# Nanobody design review: a DUF3783 domain-containing protein from Eubacteriales

Target sequence: MAASREKVLYFEPQPSEQTAALKTVLVRMGVRIKNVEAVSAGQTVGFLLNRKGFEPTDETADAPSAPMMVLDGFTEKRLDILLREMKAYGVSVPYKAMVTEHNIGWTLSDLFTELVREHEAMHQ

Starting nanobody (numbered sequentially, like the target): QLQLVESGGGLVQAGGSMRLSCAASGSIGLPNLGWHRQAPGKQRELVAAIALVKTYYDDSVKGRFTISRDNTKNTVYLQMNSLKVEDTAVYYCARLFVSLDYGIYWGQGTQVTVSS

A model of the two together, with the target as the first chain:
């Protein structure tokens, strides 16, 4: 079965030199990128991905405090390539998640909070 | 060491109830645990999952299964009511990391058999 088109939701509190490098990697790989604005941190992942069945809300939430990526439509092989290319281009985004049926209804803010929680638990 | 230990499976008649338990050890935390099942000849599928304040249920089990957790025991439960023959499967507890860095940690599985 053909995979859906690869897409990355990207948020950063402020632009950095790695922003351009990451976009270069994504463009070279033919991966679509959507930059998420801080005001949208209360929206669901599904809405930000333009998935059917997810409506915008008036909910606000704290924006992530560090860069984060949410990946949709990647196979394991394509994910491995992405991670290798990011490393080769000096891009480090510790907070990365794949879209699942479990988390697609979470807000971006809630997803970031769990990514931080997992990172702290696994590095302590 | 990350360990997930399932218990509570067995044989039950259709219409009956059963509760599965998944005890977590080590420092992996509990907030994102889920139950998957694999019926003979089928792919493993997510049945229910629990995070801090949110739960997920597959449509085939909504209203019949309830996932819950006891943080003091590092244990997640799956209460299964109104069981059907098609619920027969090996049920696996899994730690569901949202981070790409850690993947999924699986328990050993527990057999649930629903007889007509």
């Amino acid at each position: 079965m053909a995979a859906s088109r690869e897409k990355v939701l990207y948020f950063e509190p402020q632009p950095s030199e790695q922003t351009a490098a990451l976009k270069t990697v994504l463009v070279r790989m033919g991966v679509r990128i959507k930059n998420v604005e801080a005001v949208s941190a209360g929206q669901t992942v599904g809405f930000l991905l333009n998935r059917k069945g997810f409506e915008p809300t008036d909910e606000t939430a704290d924006a992530p405090s560090a860069p984060m990526m949410v990946l949709d439509g990647f196979t394991e092989k394509r994910l491995d390539i992405l991670l290798r290319e990011m490393k080769a281009y000096g891009v480090s985004v510790p907070y990365k998640a794949m879209v699942t049926e479990h988390n697609i209804g979470w807000t971006l803010s809630d997803l970031f909070t769990e990514l931080v929680r997992e990172h702290e638990a696994m590095h302590q | 060491q990350l360990q997930l230990v399932e218990s509570g499976g067995g044989l039950v008649q259709a219409g009956g109830s059963m509760r599965l338990s998944c005890a977590a050890s080590g420092s992996i935390g509990l907030p994102n645990l889920g139950w998957h099942r694999q019926a003979p000849g089928k792919q493993r599928e997510l049945v229910a999952a629990i995070a801090l304040v949110k739960t997920y249920y597959d449509d085939s089990v909504k209203g019949r299964f309830t996932i819950s957790r006891d943080n003091t025991k590092n244990t997640v439960y799956l209460q299964m009511n109104s069981l059907k023959v098609e619920d027969t499967a090996v049920y696996y507890c899994a730690r569901l990391f949202v981070s790409l860095d850690y993947g999924i940690y699986w328990g050993q599985g527990t057999q649930v058999t629903v007889s007509s």

All structures and binding effects here were predicted by computation, and none was measured.

## 1. A51F and S99Y

Binder A51 in CDR2 rested against target W106, and binder S99 in CDR3 hydrogen-bonded through its backbone to target E118. The candidate combining A51F and S99Y was predicted to bind worse than the start. It could not be placed reliably, and neither substitution could be blamed alone.

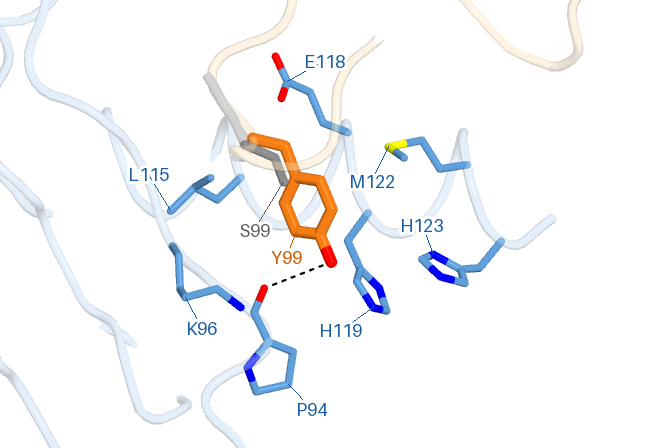
S99Y near target L115, E118 and H119, with the old side chain gray, the new one orange and target residues blue. Each close-up shows one of several predicted models, with close polar atoms joined by dashes; the discussion ignores those that don't recur across predictions.

## 2. Y105F

Y105F removed a hydroxyl from a CDR3 residue with no persistent target contact. It was predicted to be tolerated, and the start remained the incumbent. Phenylalanine made no lasting contact either, which probably explained the indifference.

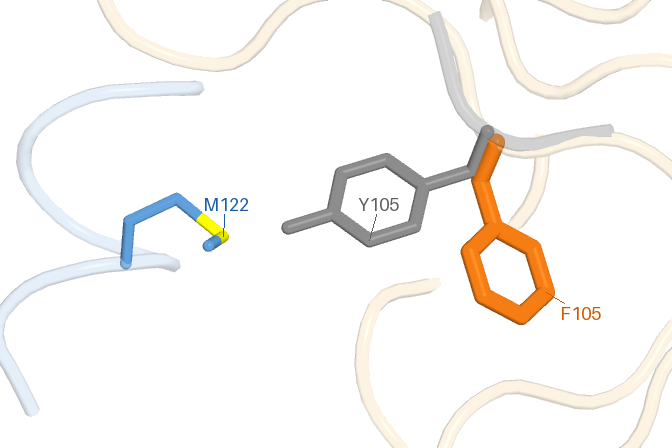
Y105F with target M122.

## 3. L100I

L100I altered a CDR3 leucine that lay against target L71, L79, K96, A97 and M98, with a backbone hydrogen bond to K96. The modelled interface improved, and this candidate became the incumbent.

Isoleucine exchanged target L71 for L83 and kept the rest. Binder V98 and K54 gained hydrogen bonds to the backbones of target M98 and G105, respectively, while binder Y102 lost one to target H123. Branching close to the main chain may have encouraged an extended conformation alongside the target strand.

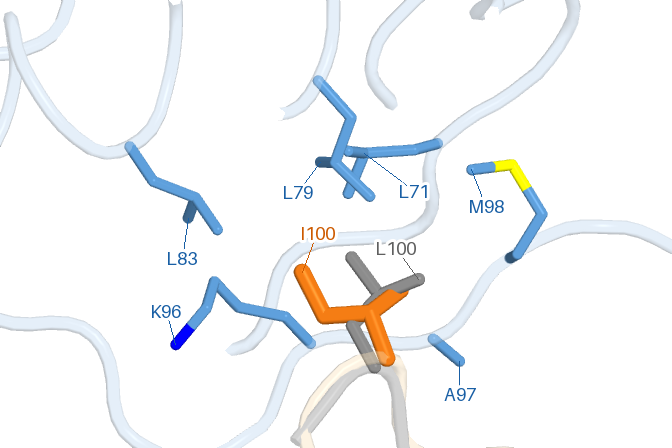
L100I among target L71, L79, L83 and M98.

## 4. P31S

In CDR1, P31S replaced a proline touching target E114. Predicted binding was essentially unchanged, and the substitution was not kept. Serine only grazed target E114 and R117, suggesting that the proline contact mattered little.

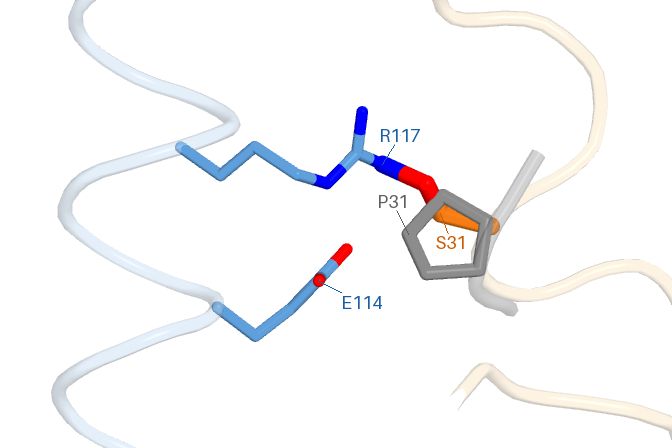
P31S with target E114 and R117.

## 5. A49E

A49E put an acid at a CDR2 position that only brushed target H102. The calculation disfavored it. Glutamate packed against and hydrogen-bonded to that histidine, but binder A51 left target W106, and both hydrogen bonds gained with L100I disappeared. Accommodating the longer side chain may have displaced its neighbors.

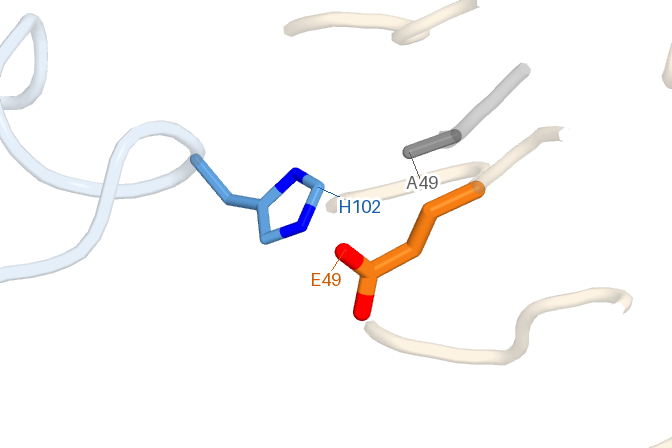
A49E beside target H102.

## 6. K54V and F97H

K54V removed the CDR2 lysine bonded to the target G105 backbone, and F97H changed the CDR3 ring lying on target E118 and M122. This candidate was predicted to bind far worse than the incumbent. No dependable pose emerged, leaving unclear whether the missing lysine, the more polar ring or both were responsible.

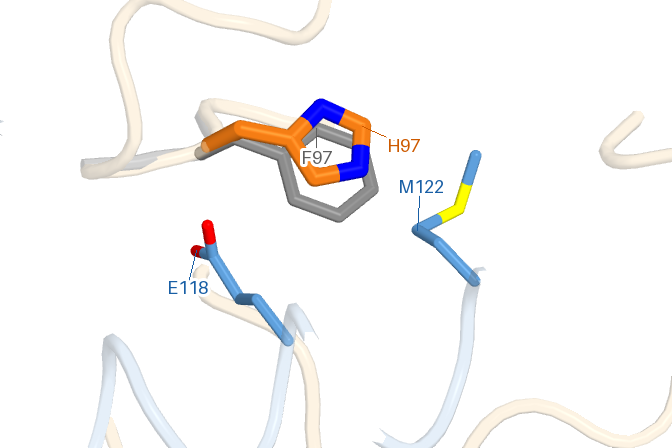
F97H with target E118 and M122.

## 7. N32R

Binder N32 in CDR1 touched target W106 and hydrogen-bonded to target E114. N32R was predicted to be damaging. Arginine kept the tryptophan contact but lost the glutamate despite their opposite charges. Binder Y56 and Y102 gained contacts, yet binder V98 lost its backbone bond to target M98. The site probably could not accommodate a long, charged side chain without rearranging.

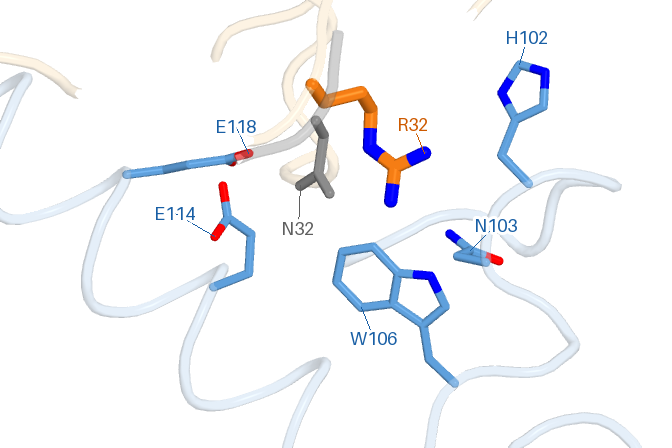
N32R near target H102, W106 and E114.

## 8. I100F

I100F introduced a ring where the binder's isoleucine met target L79, L83 and the K96–M98 strand. The calculation strongly disfavored it. No reliable complex was obtained, but since leucine and isoleucine both fitted, phenylalanine was plausibly too bulky or rigid for the pocket.

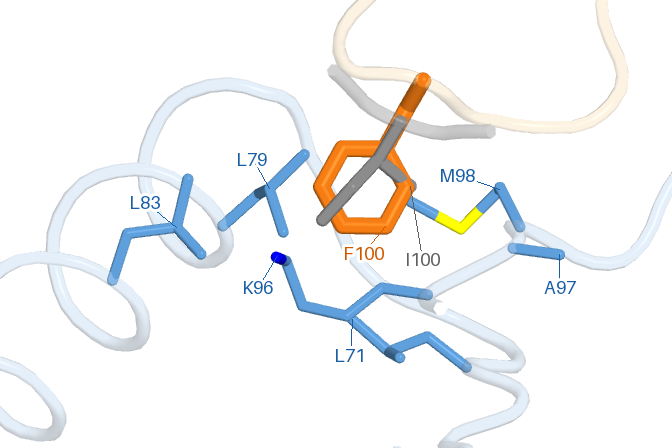
I100F among target L79, L83, K96 and M98.

## 9. P31K and N32I

P31K and N32I changed adjacent CDR1 residues that both touched target E114, with the asparagine also meeting target W106. The pair was predicted to bind far better and joined L100I in the incumbent.

Binder K31 had no stable partner, whereas I32 packed against target H102, W106 and E114. Binder K54 gained contact with target W106, and binder Y56 with target E101 and H102. Nonpolar packing against the rings may have outweighed the asparagine's lost hydrogen bond, although neither substitution was tested alone.

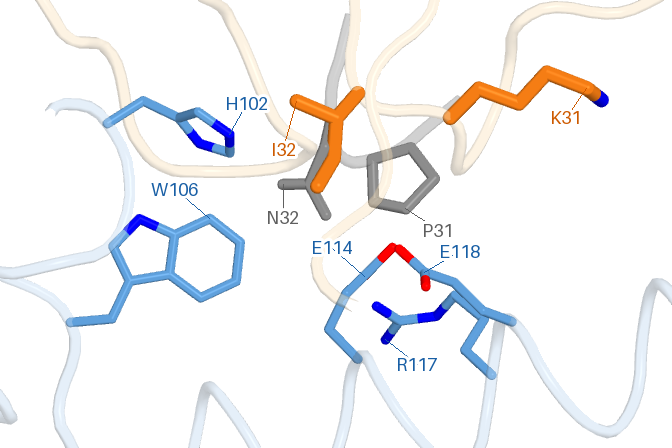
P31K and N32I with target H102, W106, E114 and R117.

## 10. L96Y

L96Y enlarged a CDR3 residue in marginal contact with target H102 and E118. The modelled interface deteriorated sharply. Tyrosine found no steady partner, and despite gains elsewhere in CDR3, binder L30 lost target R117 and binder I32 lost target W106 and E114. The ring may have pushed CDR1 out of position.

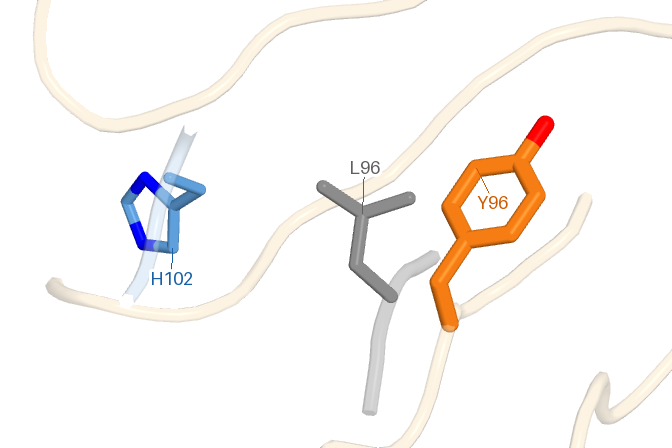
L96Y with target H102.

## 11. K54Y

In the incumbent, binder K54 lay against target W106 and formed a salt bridge with target D110. K54Y was predicted to be advantageous and was carried forward. Tyrosine packed against both residues and hydrogen-bonded to target D110 and the T107 backbone. A ring bearing a hydroxyl apparently suited this mixed aromatic and polar patch better than a flexible cation.

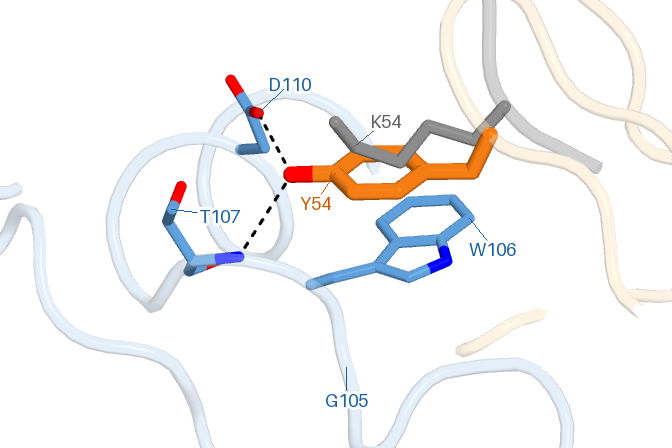
K54Y beside target W106, T107 and D110.

## 12. L30Y

L30Y replaced the CDR1 leucine resting on target R117. The calculation showed no clear preference, so leucine stayed. Tyrosine met the same arginine, suggesting that either side chain supplied enough surface.

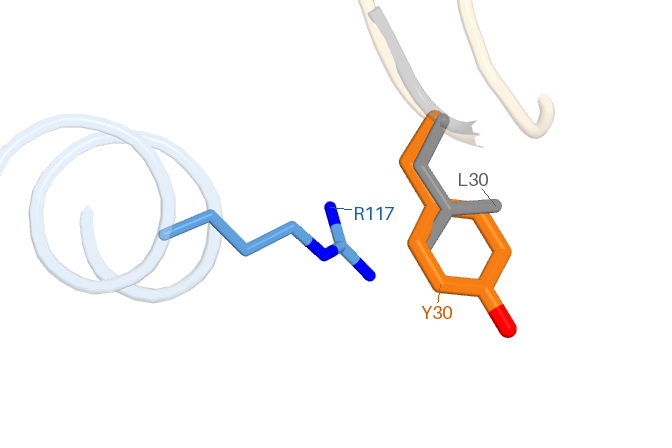
L30Y with target R117.

## 13. L96W and Y102W

L96W and Y102W enlarged CDR3 residues that touched target H102 and M122, respectively. Together they were predicted to be severely damaging. The pose shifted: binder W102 added target H123, W96 merely skimmed target E118, and CDR1 lost the same contacts as with L96Y. That resemblance pointed to bulk at binder position 96, without clearing Y102W.

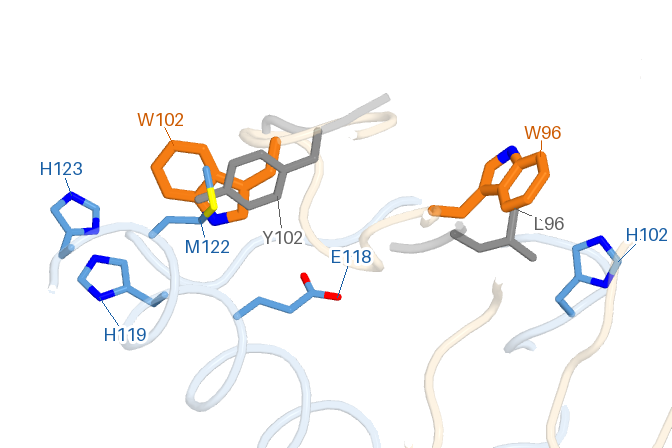
L96W and Y102W with target H102, E118, M122 and H123.

## 14. Y105F

Y105F was applied to the current incumbent, in which the tyrosine lightly touched target M122. Predicted binding held level, and the incumbent stood. Phenylalanine lost that faint contact, which presumably contributed little.

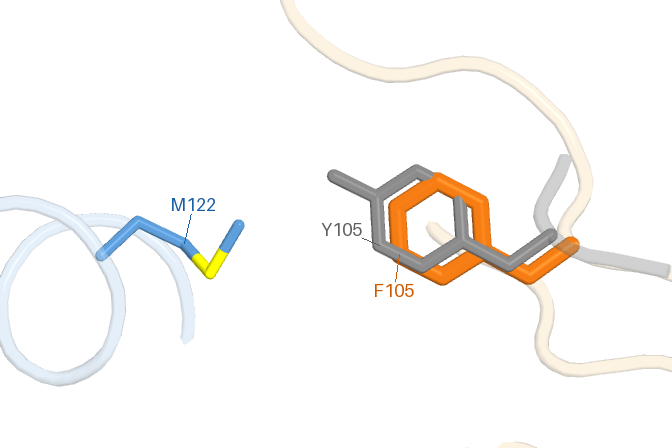
Y105F shown with target M122.

## 15. S99N

S99N lengthened the CDR3 serine whose backbone bonded to target E118. The candidate was predicted to bind worse. Asparagine kept that bond, added one to the target P94 backbone and touched target L115, but binder I100 lost target L83. The larger residue may have eased its neighbor partly out of the pocket.

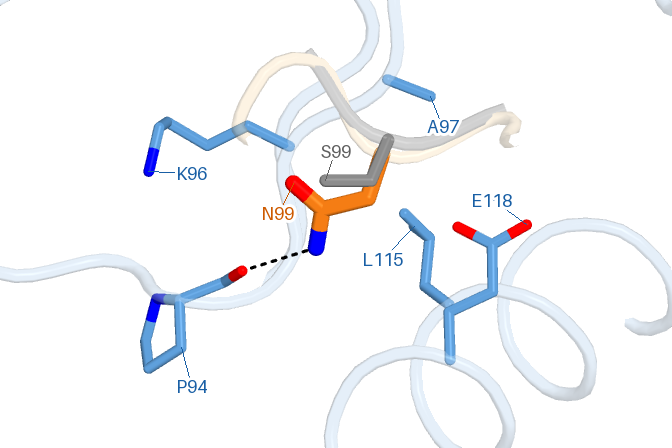
S99N near target P94, L115 and E118.

## 16. Y54F and S99Y

Y54F removed the hydroxyl from the tyrosine bonded to target T107 and D110, while S99Y enlarged the serine beside target E118. The combination was heavily disfavored by the calculation and yielded no trustworthy pose. Lost hydrogen bonds and crowding at binder position 99 were both plausible causes, but could not be separated.

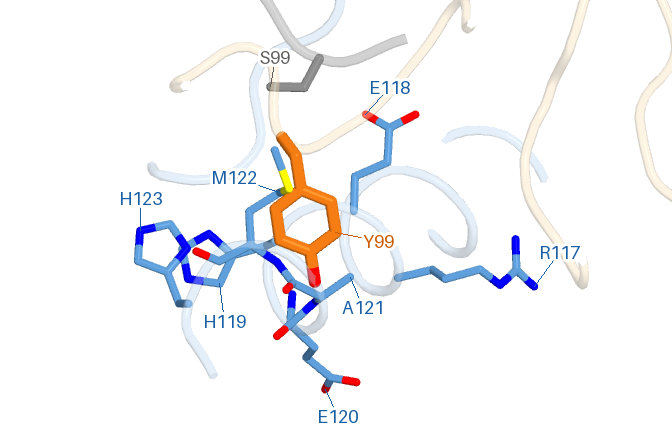
S99Y, laid onto the earlier design's pose, with target E118, H119 and M122.

## 17. Y102R

Y102R placed a cation where the CDR3 tyrosine leaned on target M122. It was predicted to be tolerated but was not adopted. Arginine kept the methionine contact, perhaps through its aliphatic stem, while binder F97 lost its own contact with that residue.

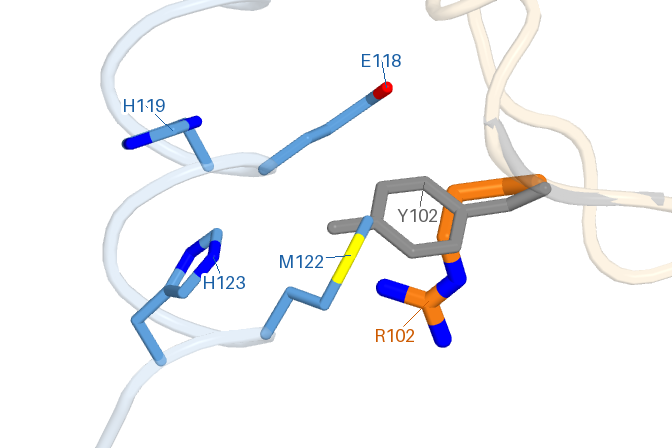
Y102R near target E118, M122 and H123.

## What the predictions favored

The best candidate carried P31K, N32I, K54Y and L100I, and was predicted to bind far better than the start, with a confidently modelled interface.

Final sequence: QLQLVESGGGLVQAGGSMRLSCAASGSIGLKILGWHRQAPGKQRELVAAIALVYTYYDDSVKGRFTISRDNTKNTVYLQMNSLKVEDTAVYYCARLFVSIDYGIYWGQGTQVTVSS

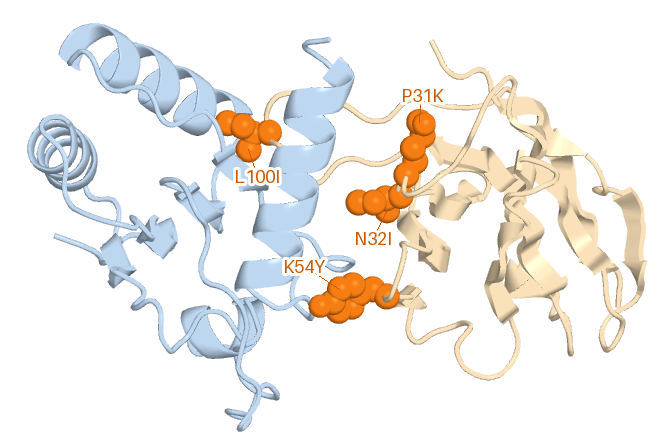
The final complex, with the target pale blue, the binder pale orange and side chains differing from the start as orange spheres.

The modelled interface centered on CDR3. Binder V98 and I100 made backbone bonds to the target K96–M98 strand while packing against helical leucines, and binder F97 covered target E118 and M122. On the binder, the predictions favored isoleucine at 100, a small serine at 99 and tyrosine at 54, where it combined packing with hydrogen bonds. They also favored a compact nonpolar residue at 32 against target W106, at least alongside P31K. Binder positions 30, 31, 102 and 105 tolerated the single substitutions tried.

The calculation disfavored aromatic bulk at binder positions 96 and 100, enlargement at 99, and long charged side chains at 32 and 49. Added local hydrogen bonds did not improve predicted binding when the contacts of binder V98 or I100 suffered.